Engineer: This face of Copper resistance protein C mixes nonpolar side chains with arginines, which offer both positive charges and long hydrocarbon stems. How should a 71-residue minibinder divide its surface between charge and grease?

The target is: MRKSLLTGVLILFSQAVWSHAILVEAEPGDNQHLAKPPKQIKLRFDAAIGKRYLALAVIDKDRHRVDAGDASRDFLDPSIVTATLASPLRPGEYLVRYRVQSADGHIVTGRYRFIVGEQP

The starting binder is: NEDEDYDVAFAIIYGQDVIKKANEQGEISADEIKFAIDYVKEELKEEENPEAIRILREILRELEEAYARAQ

Predicted complex (target, then binder):
Amino acid sequence: MRKSLLTGVLILFSQAVWSHAILVEAEPGDNQHLAKPPKQIKLRFDAAIGKRYLALAVIDKDRHRVDAGDASRDFLDPSIVTATLASPLRPGEYLVRYRVQSADGHIVTGRYRFIVGEQP
Amino acid sequence: NEDEDYDVAFAIIYGQDVIKKANEQGEISADEIKFAIDYVKEELKEEENPEAIRILREILRELEEAYARAQ
Repeated sequence: MRKSLLTGVLILFSQAVWSHAILVEAEPGDNQHLAKPPKQIKLRFDAAIGKRYLALAVIDKDRHRVDAGDASRDFLDPSIVTATLASPLRPGEYLVRYRVQSADGHIVTGRYRFIVGEQP
Repeated sequence: NEDEDYDVAFAIIYGQDVIKKANEQGEISADEIKFAIDYVKEELKEEENPEAIRILREILRELEEAYARAQ
């Protein structure tokens, strides 16, 4: 059993927009069903991510890694992390997990899933 | 649990990625290796499966050797 989702105090987040590099967009997104296999993972955070300490993997349900191991910060936008999917994904469910350090030093972790095709 | 199996798989993958970079490429710092060491140690604290523990400890040993060489 992993720790539950940490819920922050809403008042603190509303005051400064200062955050611990919260994930604000993902493509594929959480619980998204895609008809065609995506070619990459793209994550956008609400703050800059450090160039070092990037850990990201995409795993199928058989626990095989399906990303290329090339997760990196976007050259032009330090709030964006991308990773290449090594081959066209077969229909099925996939888990994305990441652990990164934001530029302000906080550890940001998370996981989500997406589905390719109509029959998982 | 299935989520715990995925957590172990991720820790193994990440640890192996760092070991490979440390052994084959010149652009990994001791700080990056230490970050991976801390991640594997955190996973070990909550892991109860003996085979997972054994694999993670082997990865940790290799990371610590790479860390020593990088300093």

Analyst: Every structure and change in binding here is computed from a model of the interface, and none is measured. Each step is compared with the parent, the best design so far.

Engineer: Take Y6W. The binder's Y6, in helix 1, rests against the target's L95.

Analyst: Expected binding is about the same, so Y6 stays. Tryptophan also meets L95, and its larger ring seems to add little.

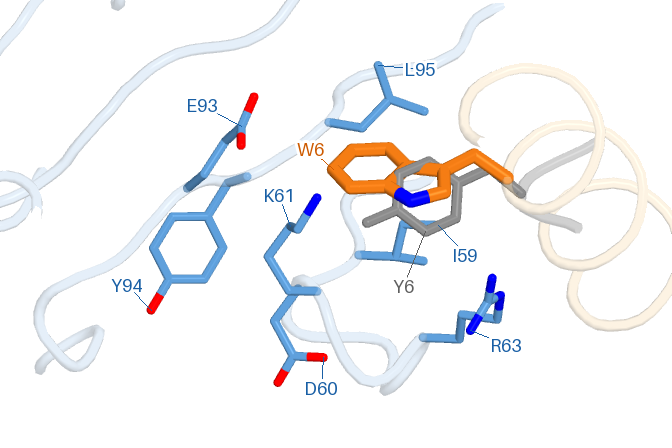
Y6W near the target's L95, with the old side chain gray, the new one orange and target residues blue. Throughout, dashed lines are the polar contacts of just the one model drawn; the discussion ignores those that don't recur across predictions.

Engineer: What about F10M with D17F? In helix 1, F10 covers the target's strand residues A55, L56, A57 and R97, while D17 pairs with its R65.

Analyst: This is expected to be a weaker binder, with no reliable placement on the target. Losing either the broad ring or the salt bridge could be responsible.

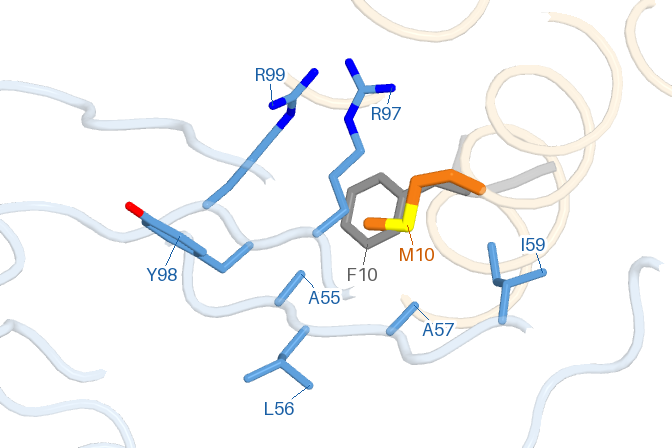
F10M beside the target's A55, L56, A57 and R97.

Engineer: And D7P with E32A? D7 bridges to the target's R97 and R111, while E32, in helix 2, grazes its R52 and Y53.

Analyst: A weaker binder is expected, again without a trustworthy pose. Both edits remove acids near arginines, and proline may distort helix 1, so the blame can't be divided.

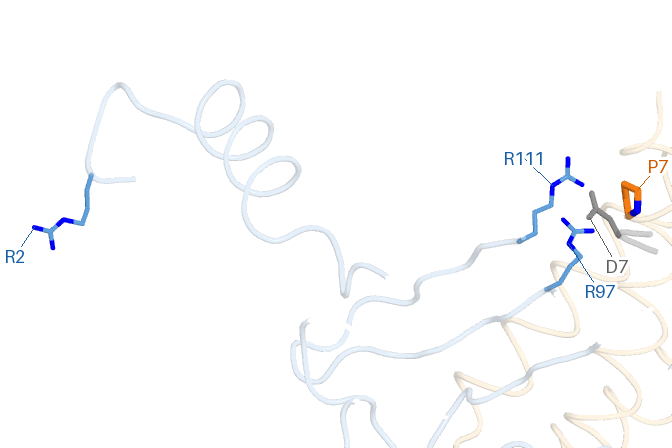
D7P with the target's R97 and R111.

Engineer: D5E lengthens an acid that leans on the target's R63 and pairs with its charge.

Analyst: Predicted binding holds level, and the parent stands. Glutamate keeps the salt bridge, suggesting that either length serves.

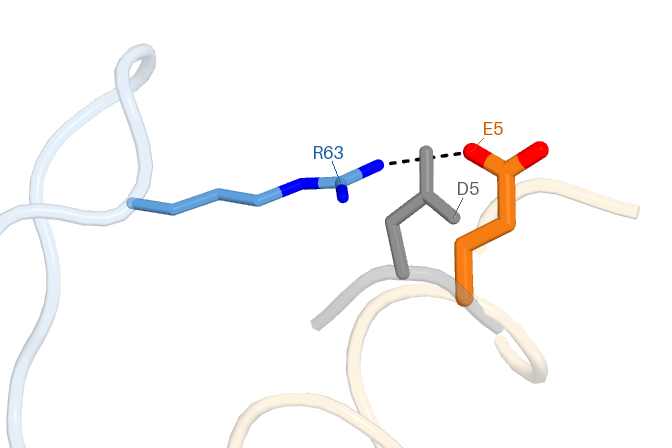
D5E beside the target's R63.

Engineer: E43A and E46D change helix 2 residues with no lasting hold on the target.

Analyst: The pair is expected to bind much like the parent and isn't kept. Neither replacement engages the target, which probably explains it.

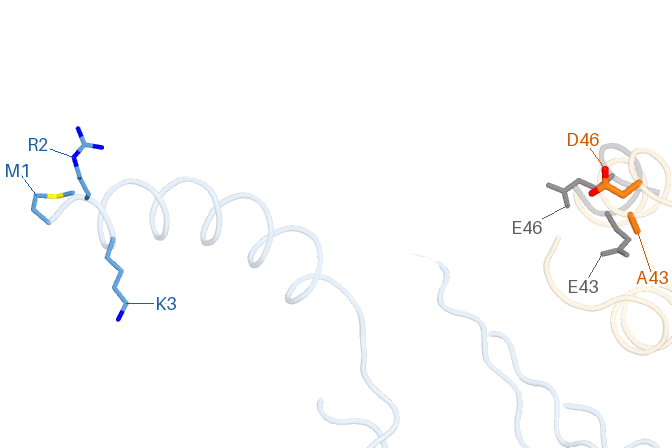
E43A and E46D with the target's M1, R2 and K3.

Engineer: How about A9L? This helix 1 alanine only brushes the target's I59.

Analyst: That is expected to be a stronger binder and becomes the parent. Leucine reaches the target's I59 and R63, probably filling space beside the isoleucine and the arginine's stem.

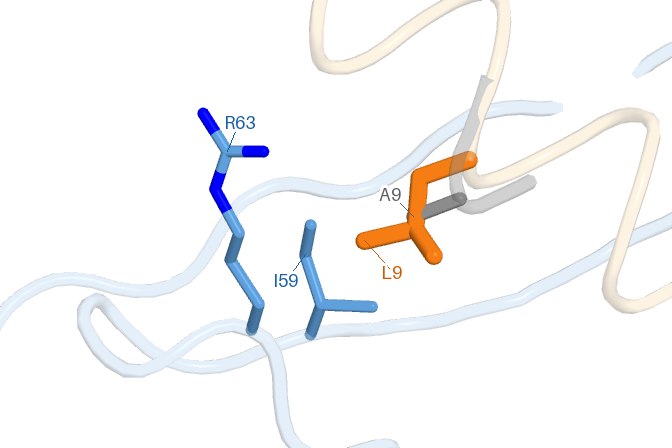
A9L with the target's I59 and R63.

Engineer: Consider F10M with F35S. F10 now lies over the target's A57, I59, L95 and R97. F35, in helix 2, meets its Y53, L54, R99, V100 and I107.

Analyst: We expect a weaker binder, and no dependable pose emerges. Removing both rings may sacrifice too much buried surface, though neither edit is isolated.

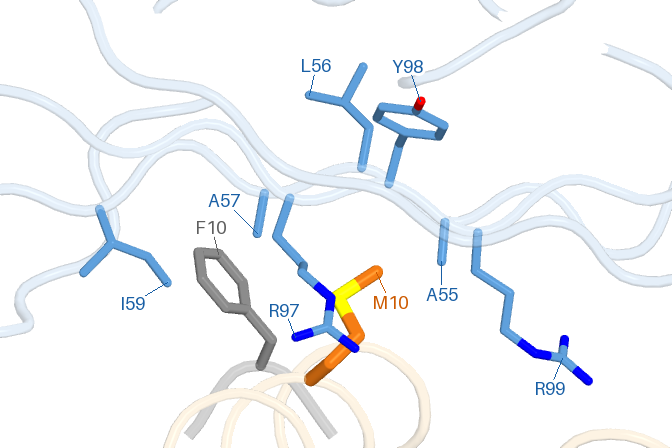
F10M amid the target's A57, I59 and R97.

Engineer: Then F35D alone, replacing that same ring beside the target's Y53 and R99 with an acid?

Analyst: It is expected to be a stronger binder, so D35 is carried forward. Aspartate still touches Y53 and forms a salt bridge with R99. The pose shifts, settling the binder's I13 against the target's A57 and I59. Charge pairing and the new seating plausibly outweigh the lost ring.

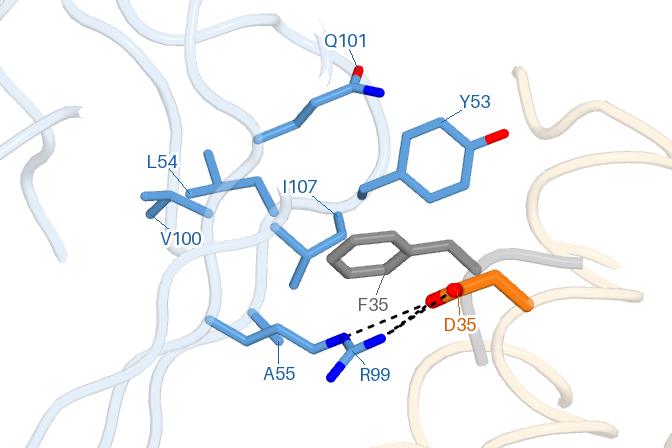
F35D near the target's Y53, R99 and I107.

Engineer: D31F alters a helix 2 acid that skims the target's R52 and Y53.

Analyst: The prediction is a weaker binder. Phenylalanine hardly reaches Y53, so it probably gives up negative charge near R52 while burying little.

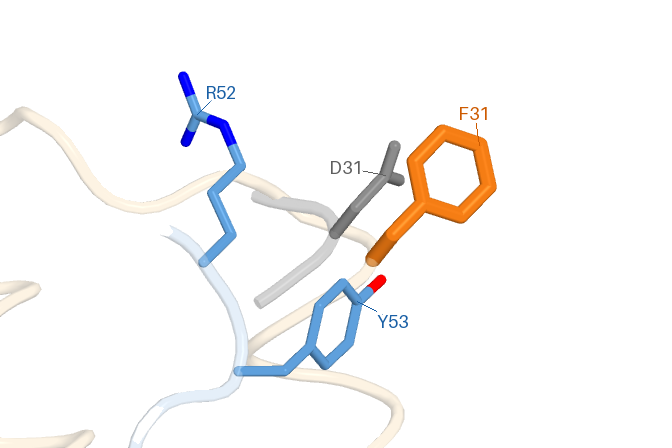
D31F beside the target's R52 and Y53.

Engineer: Now D5E with Y14I. D5 pairs with the target's R63, and Y14, in helix 1, lies against its A55 and R99.

Analyst: Together they are expected to make a stronger binder, and both are kept. E5 retains the bridge, I14 touches A55, and the binder's F10 gains the target's Y98. D5E was neutral on an earlier parent, which hints that the smaller side chain at 14 helps, perhaps by leaving F10 room.

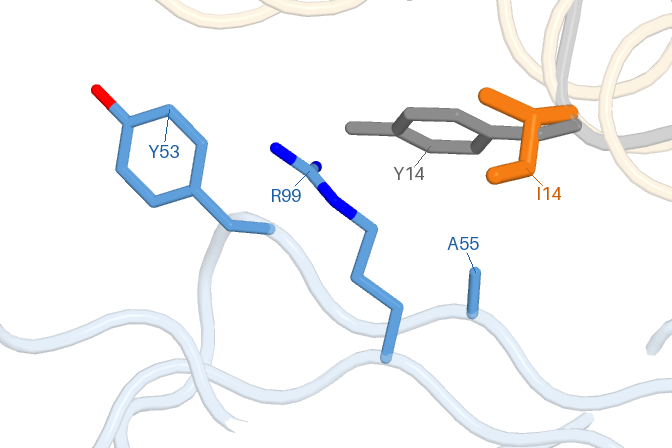
Y14I near the target's A55 and R99.

Engineer: What of D7Y with F10W? D7 pairs with the target's R97, and F10 spans its A55, A57, R97, Y98 and R99.

Analyst: This version is expected to be a weaker binder. Y7 lies along R97 without a salt bridge, W10 misses R99, and the binder's D35 loses its bridge to R99 too. Lost charge pairing is a likely cause, though either edit could contribute.

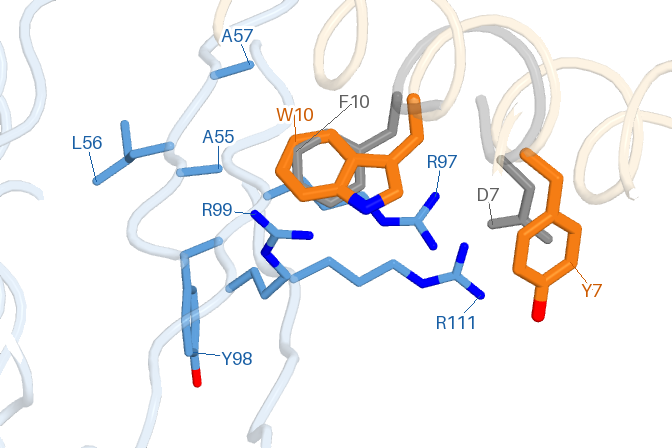
F10W and D7Y with the target's A55, A57, R97 and R99.

Engineer: Take E27D with E43F. Neither the binder's loop residue E27 nor its E43 keeps a regular contact with the target.

Analyst: A stronger binder is expected, and both edits enter the parent. D27 bridges to the target's R52, while F43 stays clear of the interface. The binder's D3 also pairs with the target's R97, and its Y6 hydrogen-bonds to the backbone of the target's K61. The R52 bridge is a plausible reason, but neither edit is tested alone.

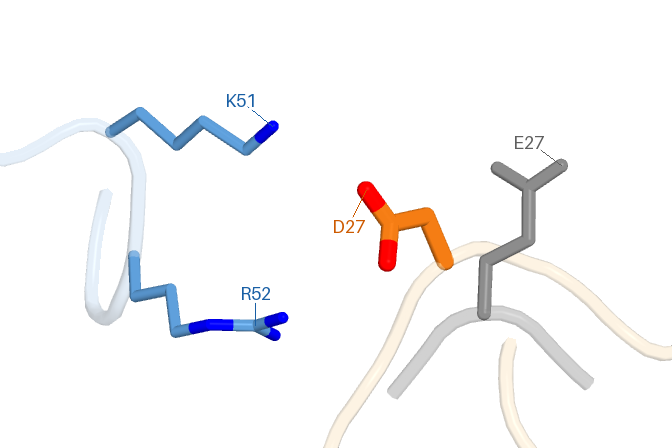
E27D near the target's K51 and R52.

Engineer: And I14F? I14 now nestles against the target's A55 and R99.

Analyst: That is expected to be a weaker binder. F14 spreads over the target's A55, L56, A57 and R97, while the binder's F10 loses A55 and the new D3 and Y6 links disappear. A ring here seems to compete with F10, consistent with the earlier gain when tyrosine left.

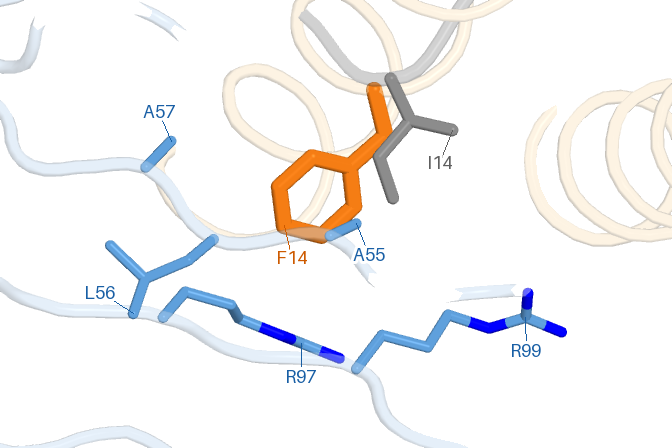
I14F with the target's A55, L56, A57 and R97.

Engineer: L9M swaps the leucine lying against the target's I59 and R63.

Analyst: Expected binding scarcely moves, so L9 remains. Methionine meets the same residues, suggesting that nonpolar reach matters more than exact shape.

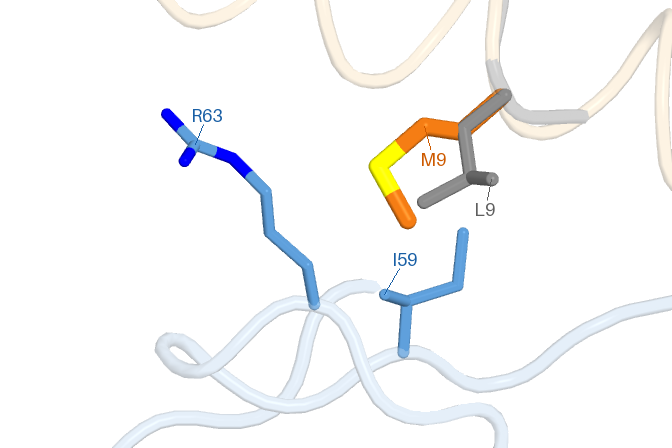
L9M beside the target's I59 and R63.

Engineer: What about E32D? E32 now rests on the target's R52 and Y53, pairing with the arginine and hydrogen-bonding to the tyrosine's backbone.

Analyst: We expect a weaker binder. D32 keeps those contacts, so they don't explain it. Elsewhere, the binder's D27 loses the target's R52, and the D3 and Y6 links to its R97 and K61 break. The shorter acid may pull the binder into a poorer position.

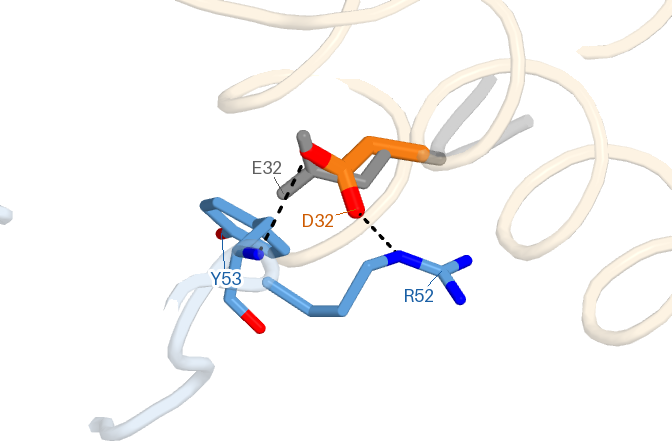
E32D with the target's R52 and Y53.

Engineer: Consider L9A with D35F. L9 contacts the target's I59 and R63, while D35 touches its Y53 and pairs with its R99.

Analyst: This is expected to be a much weaker binder. A9 scarcely reaches I59, and F35 meets the target's Y53, R99 and I107 without the salt bridge. Each edit reverses an earlier gain, so both probably contribute.

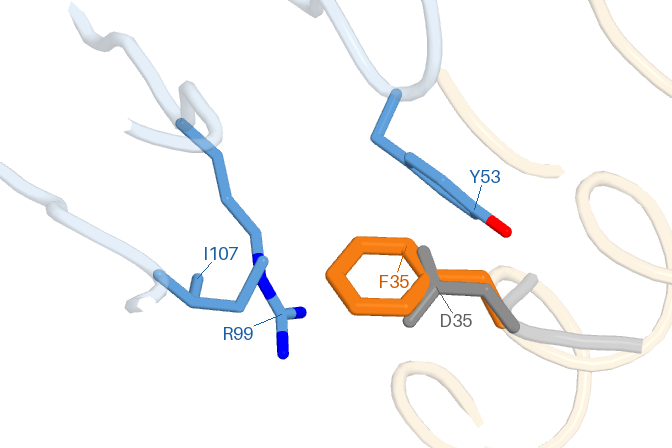
D35F near the target's Y53, R99 and I107.

Engineer: Which design comes out best?

Analyst: The one carrying D5E, A9L, Y14I, E27D, F35D and E43F. Its interface is confidently modelled, and it is expected to be a much stronger binder than the start.

Its sequence is: NEDEEYDVLFAIIIGQDVIKKANEQGDISADEIKDAIDYVKEFLKEEENPEAIRILREILRELEEAYARAQ

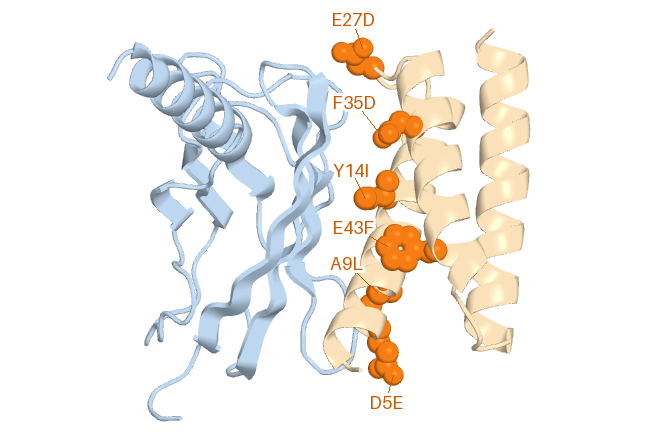
The final complex, with the target pale blue, the binder pale orange and side chains changed from the start as orange spheres.

Engineer: So what does this target want from a binder?

Analyst: The predictions favor a nonpolar stripe on helix 1, bordered by acids. The binder's Y6, L9 and I13 gather around the target's I59, with leucine or methionine serving at 9. F10 covers the target's A55 to A57 and R97 to R99, beside a compact I14. Keeping F10 and D7 looks prudent, though neither is changed alone.

The favored acids face the target's arginines: D3 and D7 at R97, either acid at position 5 by R63, D17 at R65, D27 and the longer E32 at R52, and D35 at R99. The predictions argue against alanine at 9, aspartate at 32, and phenylalanine at 14, 31 or 35, even where a ring touches more of the target.